The starting design is a helical minibinder of 90 residues, modelled against a protein-glutamate methylesterase from Legionellaceae. It lays its second and fourth helices across a mostly helical patch of the target, while its first helix reaches a neighbouring loop. Every structure and binding effect described here is computed, and none has been measured.

Target sequence: MFKNYIIVIGGSAGAITALDSLLSPLPADFPATILIVVHIPPTPISRLPQVISHFTKIPVVNPFNGLPLESNRIYVAPSNVHMIIENDTISLKHSPKINKCRPAIDPLFSSAAYHHENRVIGILLSGLLNDGSAGLKEIKEHKGITIIQSLEEAEYPDMPKNAAQNTTIDHCLPTHDIASLLIKYINNPLPPLNSNK

Starting binder sequence: MLRKEFRELRHFGFAEQYLVIYNSKNPEKTFKKIKKKFEKKYKKLSKKYGGSDEKYAKKLEKIRKKFKKFLKKARKILKEIKEEKDDDDD

A model of the two together, with the target as the first chain:
């Protein structure tokens, strides 16, 4: 039995523009699980899922606590909570800000690495500061794939640059090439894991 | 060498503006403000660089194409917001 990739994507300033070009080339039938954290201002209801739905034919989901992960789905972190993975479900945590952010990128990336190890593809896009750097390092330590948006393309390259200084980056690419790369990965699924997770 | 004005217009943040429109108190007014702000900056930059340097003319045309895509998607978003308000009023 092959298991699909878990693709975790993070960014801040300029990330929504990057997501447009990253997600729009992906086919509607894309057998992977995608989870996205973008730093957004606290609002009562996040409209980011509606915005992202205009970029892609892949179904975009507003998660709730305990929601099972499914293939061919995009889950977008709500405002003012941390979105993490616990085994095969989403947990939404009202815990304190991490890296001065809620949602923060590091909790998503770290939880994905812990629970799904080499199935994880971590992607860090345009942004300021260094949220996501620690999480991307954990993805690499757990034998996942580390990707950053090319510094030349990134509107705000600080975030991907800080990650590249903190861990080995497998791919540094413009977003349209990241999209092509993801399509290649899902066409070459990982071999089945042993009976233990 | 890229001028500061080109960098500001390239970093206009079109996709981020969709979220600004969705979150605004008056989405139509917000859209018109964003449109006018971009058009004013683009016109100023086009007058300064658009006639004499093929390198800048190509960059301006690329920016203009992104703006057209922004307008198309923003109008769809405005329609969705209006439809949501109509449903809530029922």
């Amino acid at each position: 039995m092959f298991k699909n990739y878990i693709i975790v994507i993070g960014g801040s300033a300029g990330a929504i523009t990057a997501l447009d070009s990253l997600l729009s080339p992906l086919p509607a039938d894309f057998p992977a699980t995608i989870l996205i954290v973008v730093h957004i201002p606290p609002t009562p209801i996040s409209r980011l899922p509606q915005v992202i739905s205009h970029f892609t034919k892949i179904p975009v989901v507003n998660p709730f606590n305990g929601l099972p992960l499914e293939s061919n789905r995009i889950y977008v972190a709500p405002s003012n909570v941390h979105m993490i993975i616990e085994n095969d479900t989403i947990s939404l945590k009202h815990s304190p800000k991490i890296n001065k952010c809620r949602p923060a990128i590091d909790p998503l990336f770290s939880s994905a690495a812990y629970h799904h190890e080499n199935r994880v593809i971590g992607i860090l896009l345009s942004g300021l500061l260094n949220d996501g750097s620690a999480g991307l390092k954990e993805i690499k330590e757990h034998k996942g794939i580390t990707i950053i948006q090319s510094l030349e393309e990134a509107e705000y390259p600080d975030m991907p640059k800080n990650a590249a200084q903190n861990t080995t980056i497998d791919h540094c690419l413009p977003t349209h090439d990241i999209a092509s790369l993801l399509i290649k990965y899902i066409n070459n699924p990982l071999p089945p894991l042993n009976s233990n997770k | 060498m890229l001028r500061k004005e080109f960098r500001e217009l390239r970093h206009f943040g079109f996709a981020e503006q969709y979220l600004v429109i969705y979150n605004s108190k008056n989405p139509e007014k917000t859209f018109k403000k964003i449109k006018k702000k971009f058009e004013k900056k683009y016109k100023k930059l086009s007058k300064k660089y658009g006639g004499s340097d093929e390198k800048y003319a190509k960059k301006l045309e690329k920016i203009r194409k992104k703006f057209k895509k922004f307008l198309k998607k923003a109008r769809k978003i405005l329609k969705e917001i209006k439809e949501e308000k109509d449903d809530d009023d029922d």

On the binder's second helix, A15, Y18, L19 and Y22 cover a largely nonpolar surface around the target's I16, V51 and F55, and E16 hydrogen-bonds to the backbone at target G14, A15 and I16. From the fourth helix, K76, I77 and E80 surround the target's H54, while K73 and E84 form salt bridges with target D20 and R47, respectively. Swaps always refer to binder residues, and each candidate is built on and compared with the incumbent, the best design so far.

The first candidate is H11L+E80R. H11 rests against the target's E155, and E80 hydrogen-bonds to the target's H54. Predicted binding is weaker, and the starting design stays. The candidate cannot be placed reliably on the target, but both swaps plausibly remove a suitable polar partner, leaving leucine beside a carboxylate and arginine where an acid served.

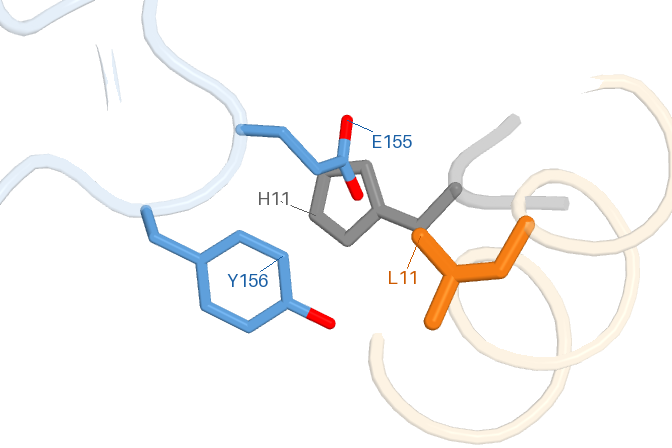
H11L near target E155 and Y156, with the old side chain in gray, the new one in orange and target residues in blue. Each close-up shows one of several predicted models, with close polar atoms joined by dashes; only those that persist from model to model count as bonds in the text.

R10E reverses a charge on the first helix, at a position with no lasting contact with the target. The candidate is predicted to bind better and becomes the incumbent. E10 makes no lasting contact either, so the interface does not explain the gain, though trimming this lysine-rich binder's positive charge might contribute.

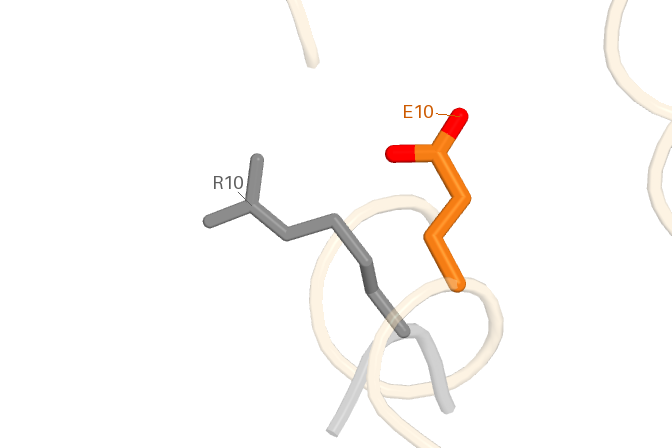
R10E, with no target residue near enough to draw.

N23F enlarges a second-helix residue that only grazes the target's I45 and R47. Computed binding goes down sharply, and the swap is dropped. No dependable arrangement of the complex emerges; perhaps this edge of the site has no room for an aromatic ring.

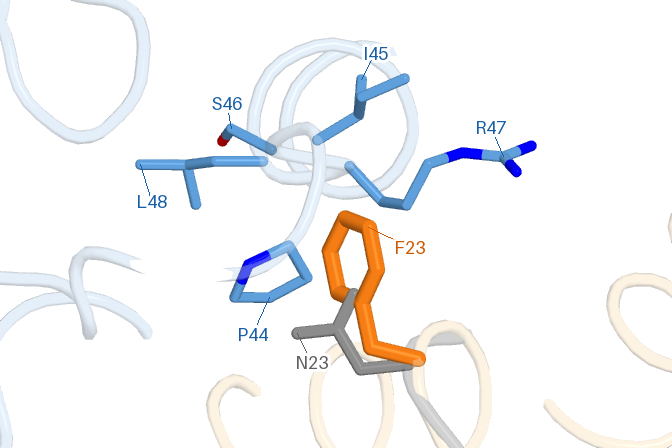
N23F overlaid on the earlier design's pose, beside target P44, I45, S46, R47 and L48.

H11R+F14Y changes the histidine lying against target E155 and a loop phenylalanine that brushes target T17. Predicted binding is improved, and both swaps are kept. R11 forms a salt bridge with E155, and Y14 leans on the same glutamate and hydrogen-bonds to it. The binder's R7 also pairs with E155, and its A15 backbone bonds to T17, although Y22 loses a hydrogen bond to target H54. Supplying the acid with donors and positive charge is the likely benefit, but the two swaps cannot be credited separately.

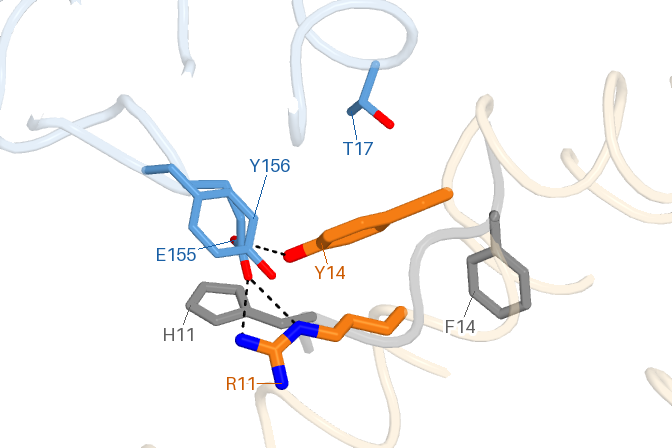
H11R+F14Y near target T17, E155 and Y156, with the old binder overlaid on the new pose.

In R7K+I77T, the outgoing arginine pairs with target E155 and the isoleucine sits against target H54. This is expected to be a much weaker binder, so the incumbent stands. Its position on the target is uncertain. Lysine keeps the charge but has less hydrogen-bonding capacity, and threonine offers the histidine less nonpolar surface; either could matter.

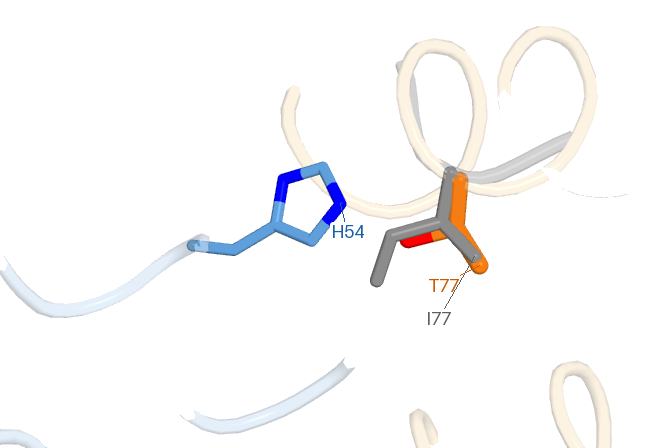
I77T overlaid on the earlier design's pose, next to target H54.

Y18L+K62R+K69R replaces a tyrosine lying on the target's V51 and F55, along with two fourth-helix lysines that do not engage the target. Predicted binding is stronger, and all three swaps carry forward. L18 still meets V51, and neither arginine makes a persistent contact in this model. A compact aliphatic side chain may suit the nonpolar surface, but the contacts give no clear reason for the gain.

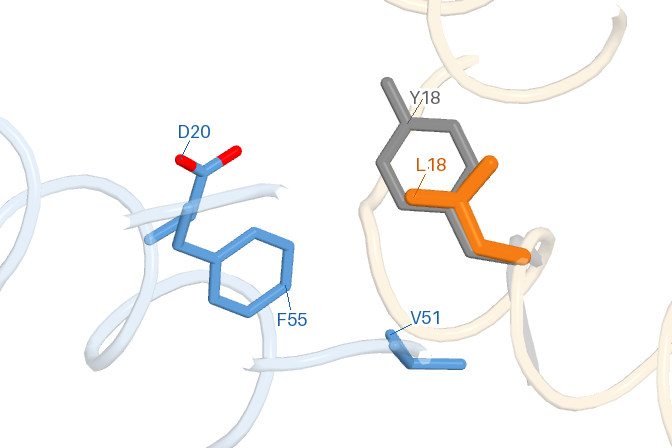
Y18L with target D20, V51 and F55.

Next comes Y14K+E16I+K76H. Y14 hydrogen-bonds to target E155, E16 bonds to the target backbone from G14 to T17, and K76 lies along target H54. The candidate is predicted to bind far worse and is discarded, with no trustworthy binding mode to inspect. E16I is a natural suspect: backbone NH groups at the start of a helix, as here in the target, welcome a carboxylate, and isoleucine cannot accept their hydrogen bonds. The other swaps may share the blame.

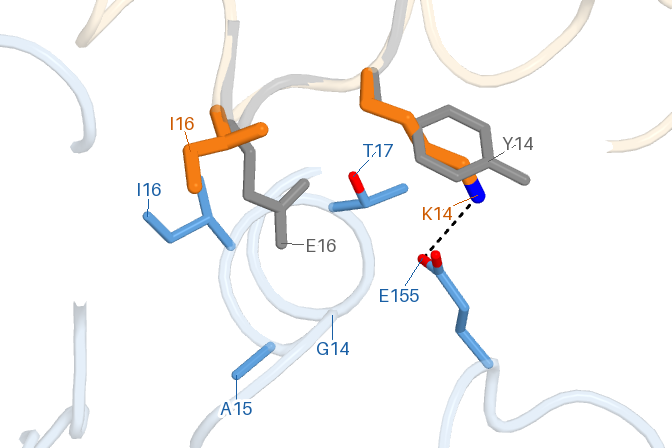
E16I+Y14K with target G14, A15, I16, T17 and E155.

A15M+D53S lengthens an alanine that touches the target's I16 and F55 and bonds through its backbone to T17, and also alters a loop aspartate with no target partner. Predicted binding is essentially unchanged, and neither swap is adopted. M15 keeps the alanine's contacts and adds side-chain contact with target T17 and D20, while S53 remains uninvolved. The binder's R69 takes over the D20 salt bridge from K73, which shifts to target H54 and F55. The added contact brings no evident net benefit in this setting.

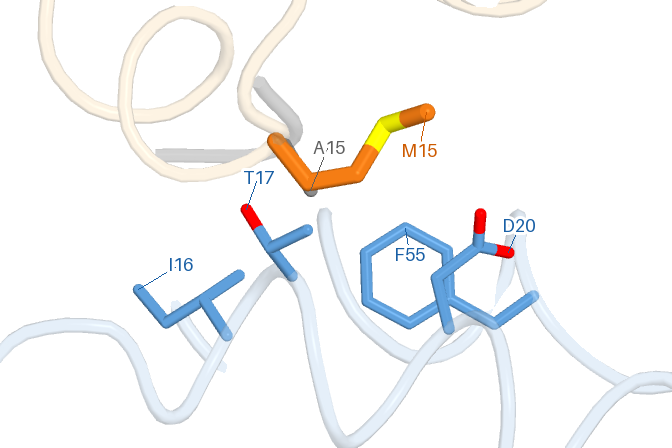
A15M among target I16, T17, D20 and F55.

R7F+L19Y+Y22R alters the arginine paired with target E155, the leucine against target R47 and V51, and the tyrosine against target R47 and Q50. Predicted binding is greatly reduced, and the incumbent is retained. Without a credible model of the complex, the causes can only be inferred: phenylalanine cannot form a salt bridge, tyrosine may crowd the leucine's space, and R22 would bring like charge toward R47.

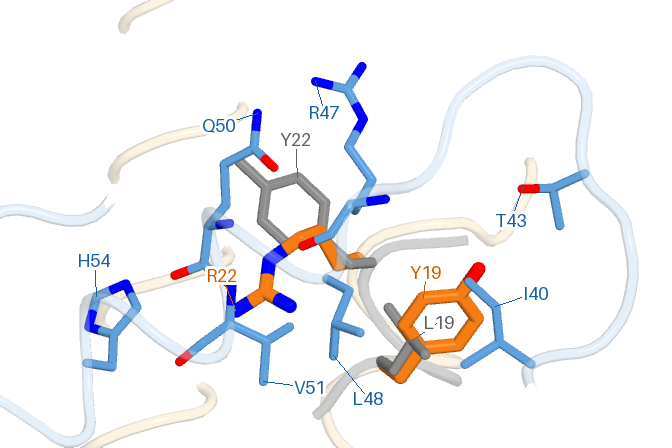
L19Y+Y22R overlaid on the earlier design's pose, with target residues including R47, Q50, V51 and H54.

E16Q+N23D+K73E+E84N changes the glutamate bonded to the target backbone, the lysine paired with target D20, and two residues, N23 and E84, that here only skim target R47. Computed binding falls steeply, and the set is rejected. Where this binder would sit is unresolved. Glutamine lacks the charge that suits the start of a helix, and E73 would face another acid in D20, though neither effect is isolated.

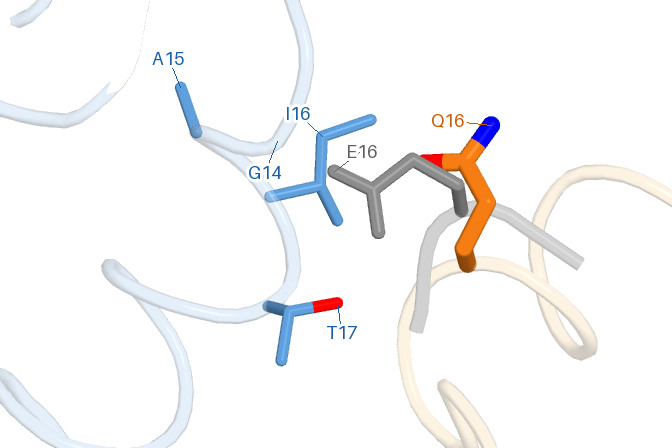
E16Q beside target G14, A15, I16 and T17.

A15M+Y56I+K66Q+K73F revisits the alanine at target I16, T17 and F55 and replaces the lysine paired with target D20; Y56 and K66 have no regular target contact. The result is expected to be a stronger binder and takes over as incumbent. M15 spreads across target I16, T17, D20 and F55, and F73 settles against target H54 and F55. Q66 just reaches T17, and I56 stays clear. The binder's L18, L19 and Y22 gain contact with target F55, I16 and V51, respectively. Since A15M made no net difference alongside D53S, the gain may come from F73 or from the two together forming a continuous nonpolar face, although the other swaps cannot be excluded.

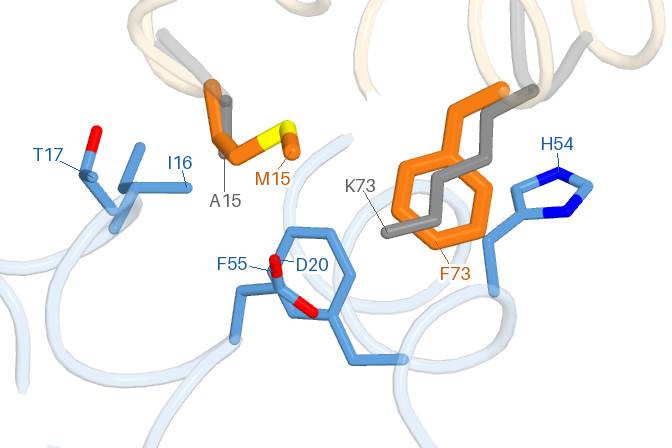
A15M+K73F with target I16, T17, D20, H54 and F55.

E61K+F73K+A74G+D88K removes the ring from target H54 and F55 and changes three fourth-helix residues that lack target partners. Predicted binding is much weaker, so none is kept. K73 touches F55 but no longer H54, and the other new residues stay off the target. M15 picks up target L19 and V51, but the binder's R7, R11 and Y14 lose their bonds to target E155. Loss of the ring, added positive charge and a helix-loosening glycine could all contribute.

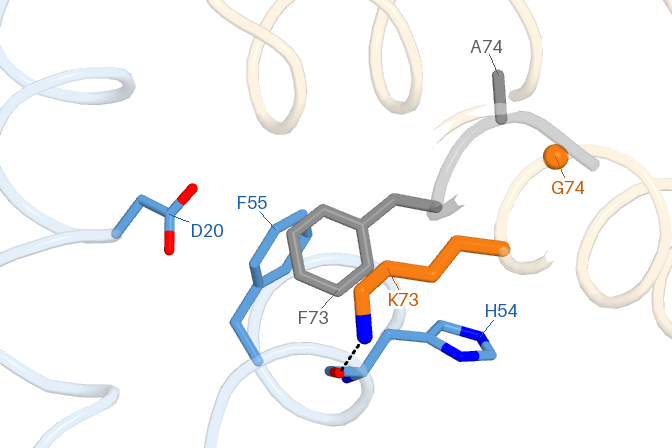
F73K+A74G near target D20, H54 and F55.

Y14G+Q17N strips away the loop tyrosine that hydrogen-bonds to target E155 and shortens a glutamine that is not part of the interface. Computed binding goes up, making this the new incumbent. G14 has only a glancing contact with target T17, and N17 has no stable one. R7 loses its salt bridge to E155, and the binder's E16 now lies near that like charge. These contacts do not account for the gain. Glycine may ease the turn into the second helix, and the tyrosine's hydrogen bond appears dispensable.

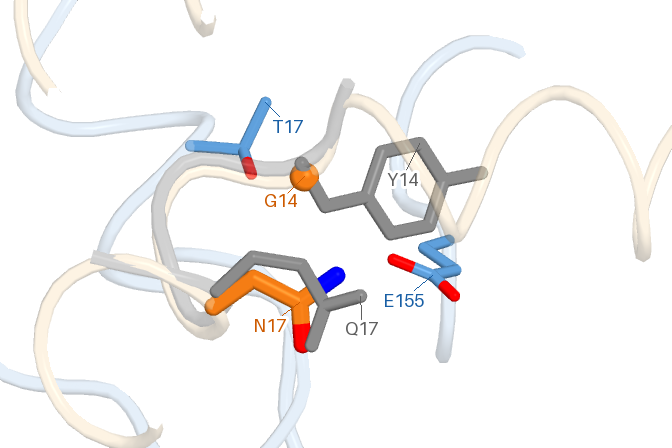
Y14G+Q17N near target T17 and E155.

R11Y+Y22D+F73N replaces an arginine bonded to the target's E155 and Y156, a tyrosine covering its R47, Q50 and V51, and the phenylalanine on its H54 and F55. The candidate is predicted to bind much worse and is set aside. Y11 and N73 hardly reach their former partners. D22 forms a salt bridge with R47 but gives up Q50 and V51, and the new ion pair apparently cannot repay the combined losses.

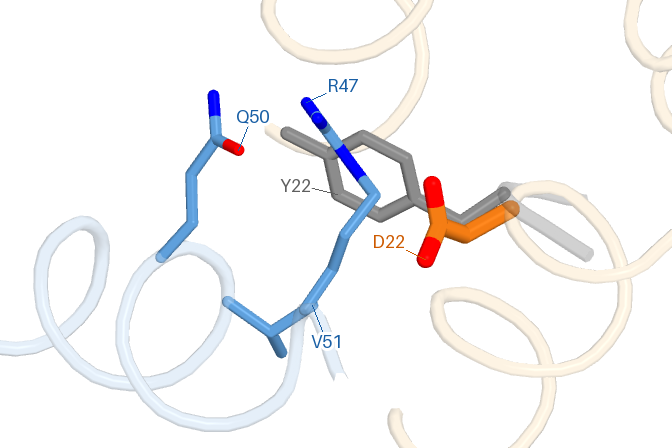
Y22D with target R47, Q50 and V51.

F73K+K76V changes the phenylalanine against target H54 and F55 and the lysine alongside H54. Predicted binding drops a long way, leaving the incumbent in place. K73 retains only F55, and V76 scarcely meets H54. M15 gains target V51 but loses its hold on T17, and E16 loses its bond to the backbone of target G14. Uncovering H54 probably lets the binder shift, disturbing the second helix too.

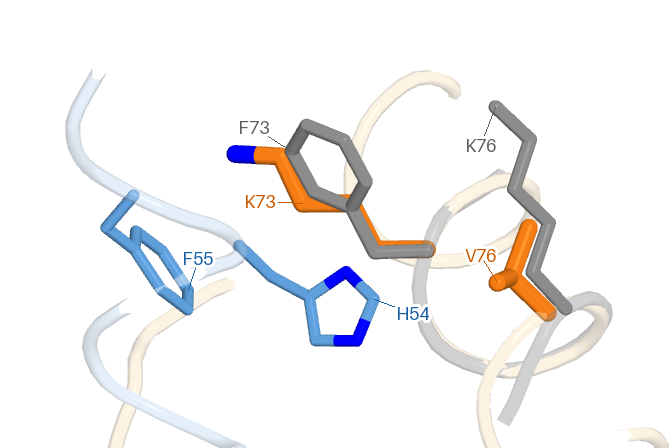
F73K+K76V at target H54 and F55, with the old binder overlaid on the new pose.

F12L alters a first-helix residue that has no sustained contact with the target. Predicted binding stays about the same, and F12 is retained. Leucine is equally uninvolved, which suggests that either nonpolar side chain can serve here.

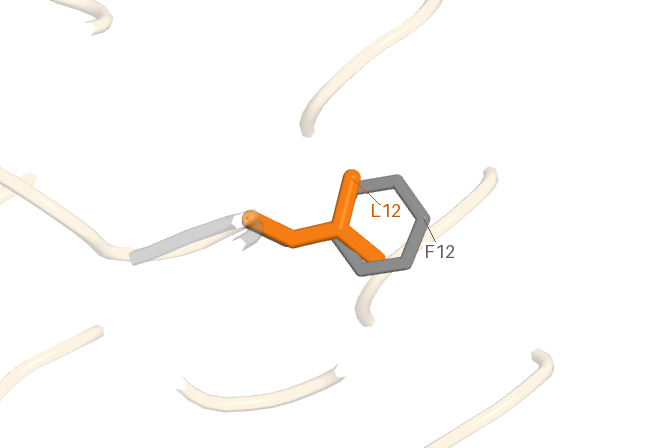
F12L, with no target residue within drawing range.

M15G+R69N removes the methionine spanning target I16, T17, D20 and F55, and the arginine that in this incumbent pairs with D20. A far weaker binder is predicted, and both swaps are declined. G15 keeps only the backbone hydrogen bond to T17, N69 makes marginal contact with D20, and R11 loses its bond to target Y156. The likely cost is a gap in the nonpolar face together with a missing salt bridge, and glycine may also destabilise the helix.

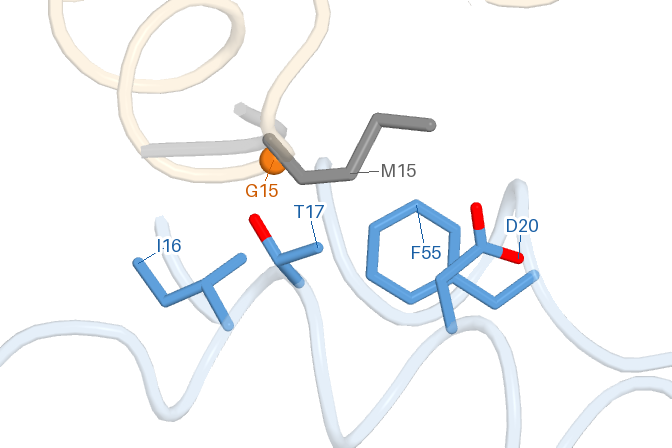
M15G with target I16, T17, D20 and F55.

The best design overall is therefore the one reached with Y14G+Q17N. Relative to the start it carries R10E+H11R+F14G+A15M+Q17N+Y18L+Y56I+K62R+K66Q+K69R+K73F. It is predicted to bind far better, and its interface is modelled with confidence.

Final binder sequence: MLRKEFRELERFGGMENLLVIYNSKNPEKTFKKIKKKFEKKYKKLSKKYGGSDEKIAKKLERIRKQFKRFLKFARKILKEIKEEKDDDDD

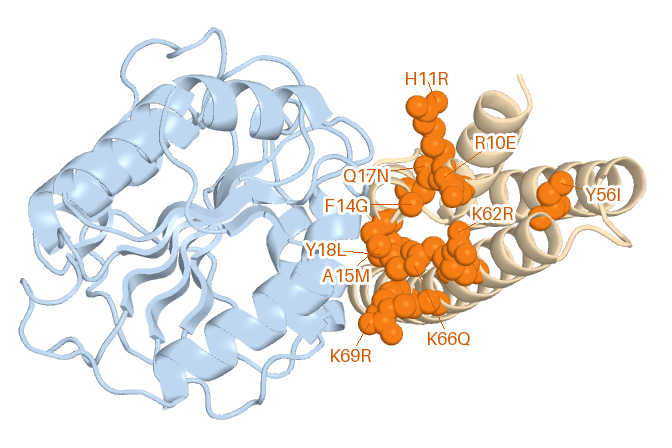
The whole final complex, with the target in pale blue, the binder in pale orange and side chains that differ from the start as orange spheres.

The predictions favor a binder that covers the target's I16, V51, H54 and F55 with a continuous nonpolar face: methionine at binder position 15, leucines at 18 and 19, and aromatic rings at 22 and 73. K76, I77 and a hydrogen-bonding E80 complete the enclosure of H54. Around this centre they favor matched polar groups, with glutamate at 16 for the target backbone from G14 to T17, arginine at 11 for target E155 and Y156, arginine at 69 for target D20, and glutamate at 84 for target R47. Glycine suits the loop at binder position 14, and an acid is preferred to arginine at 10, although contacts explain neither preference.

The predictions disfavor a bulky ring at binder position 23. They also argue against removing the charge at 16, putting uncharged residues in place of the arginines at 11 and 69, shrinking the side chains around target H54, or trading the nonpolar face at 15, 22 and 73 for glycine or polar residues, though these warnings rest on swaps made in combination.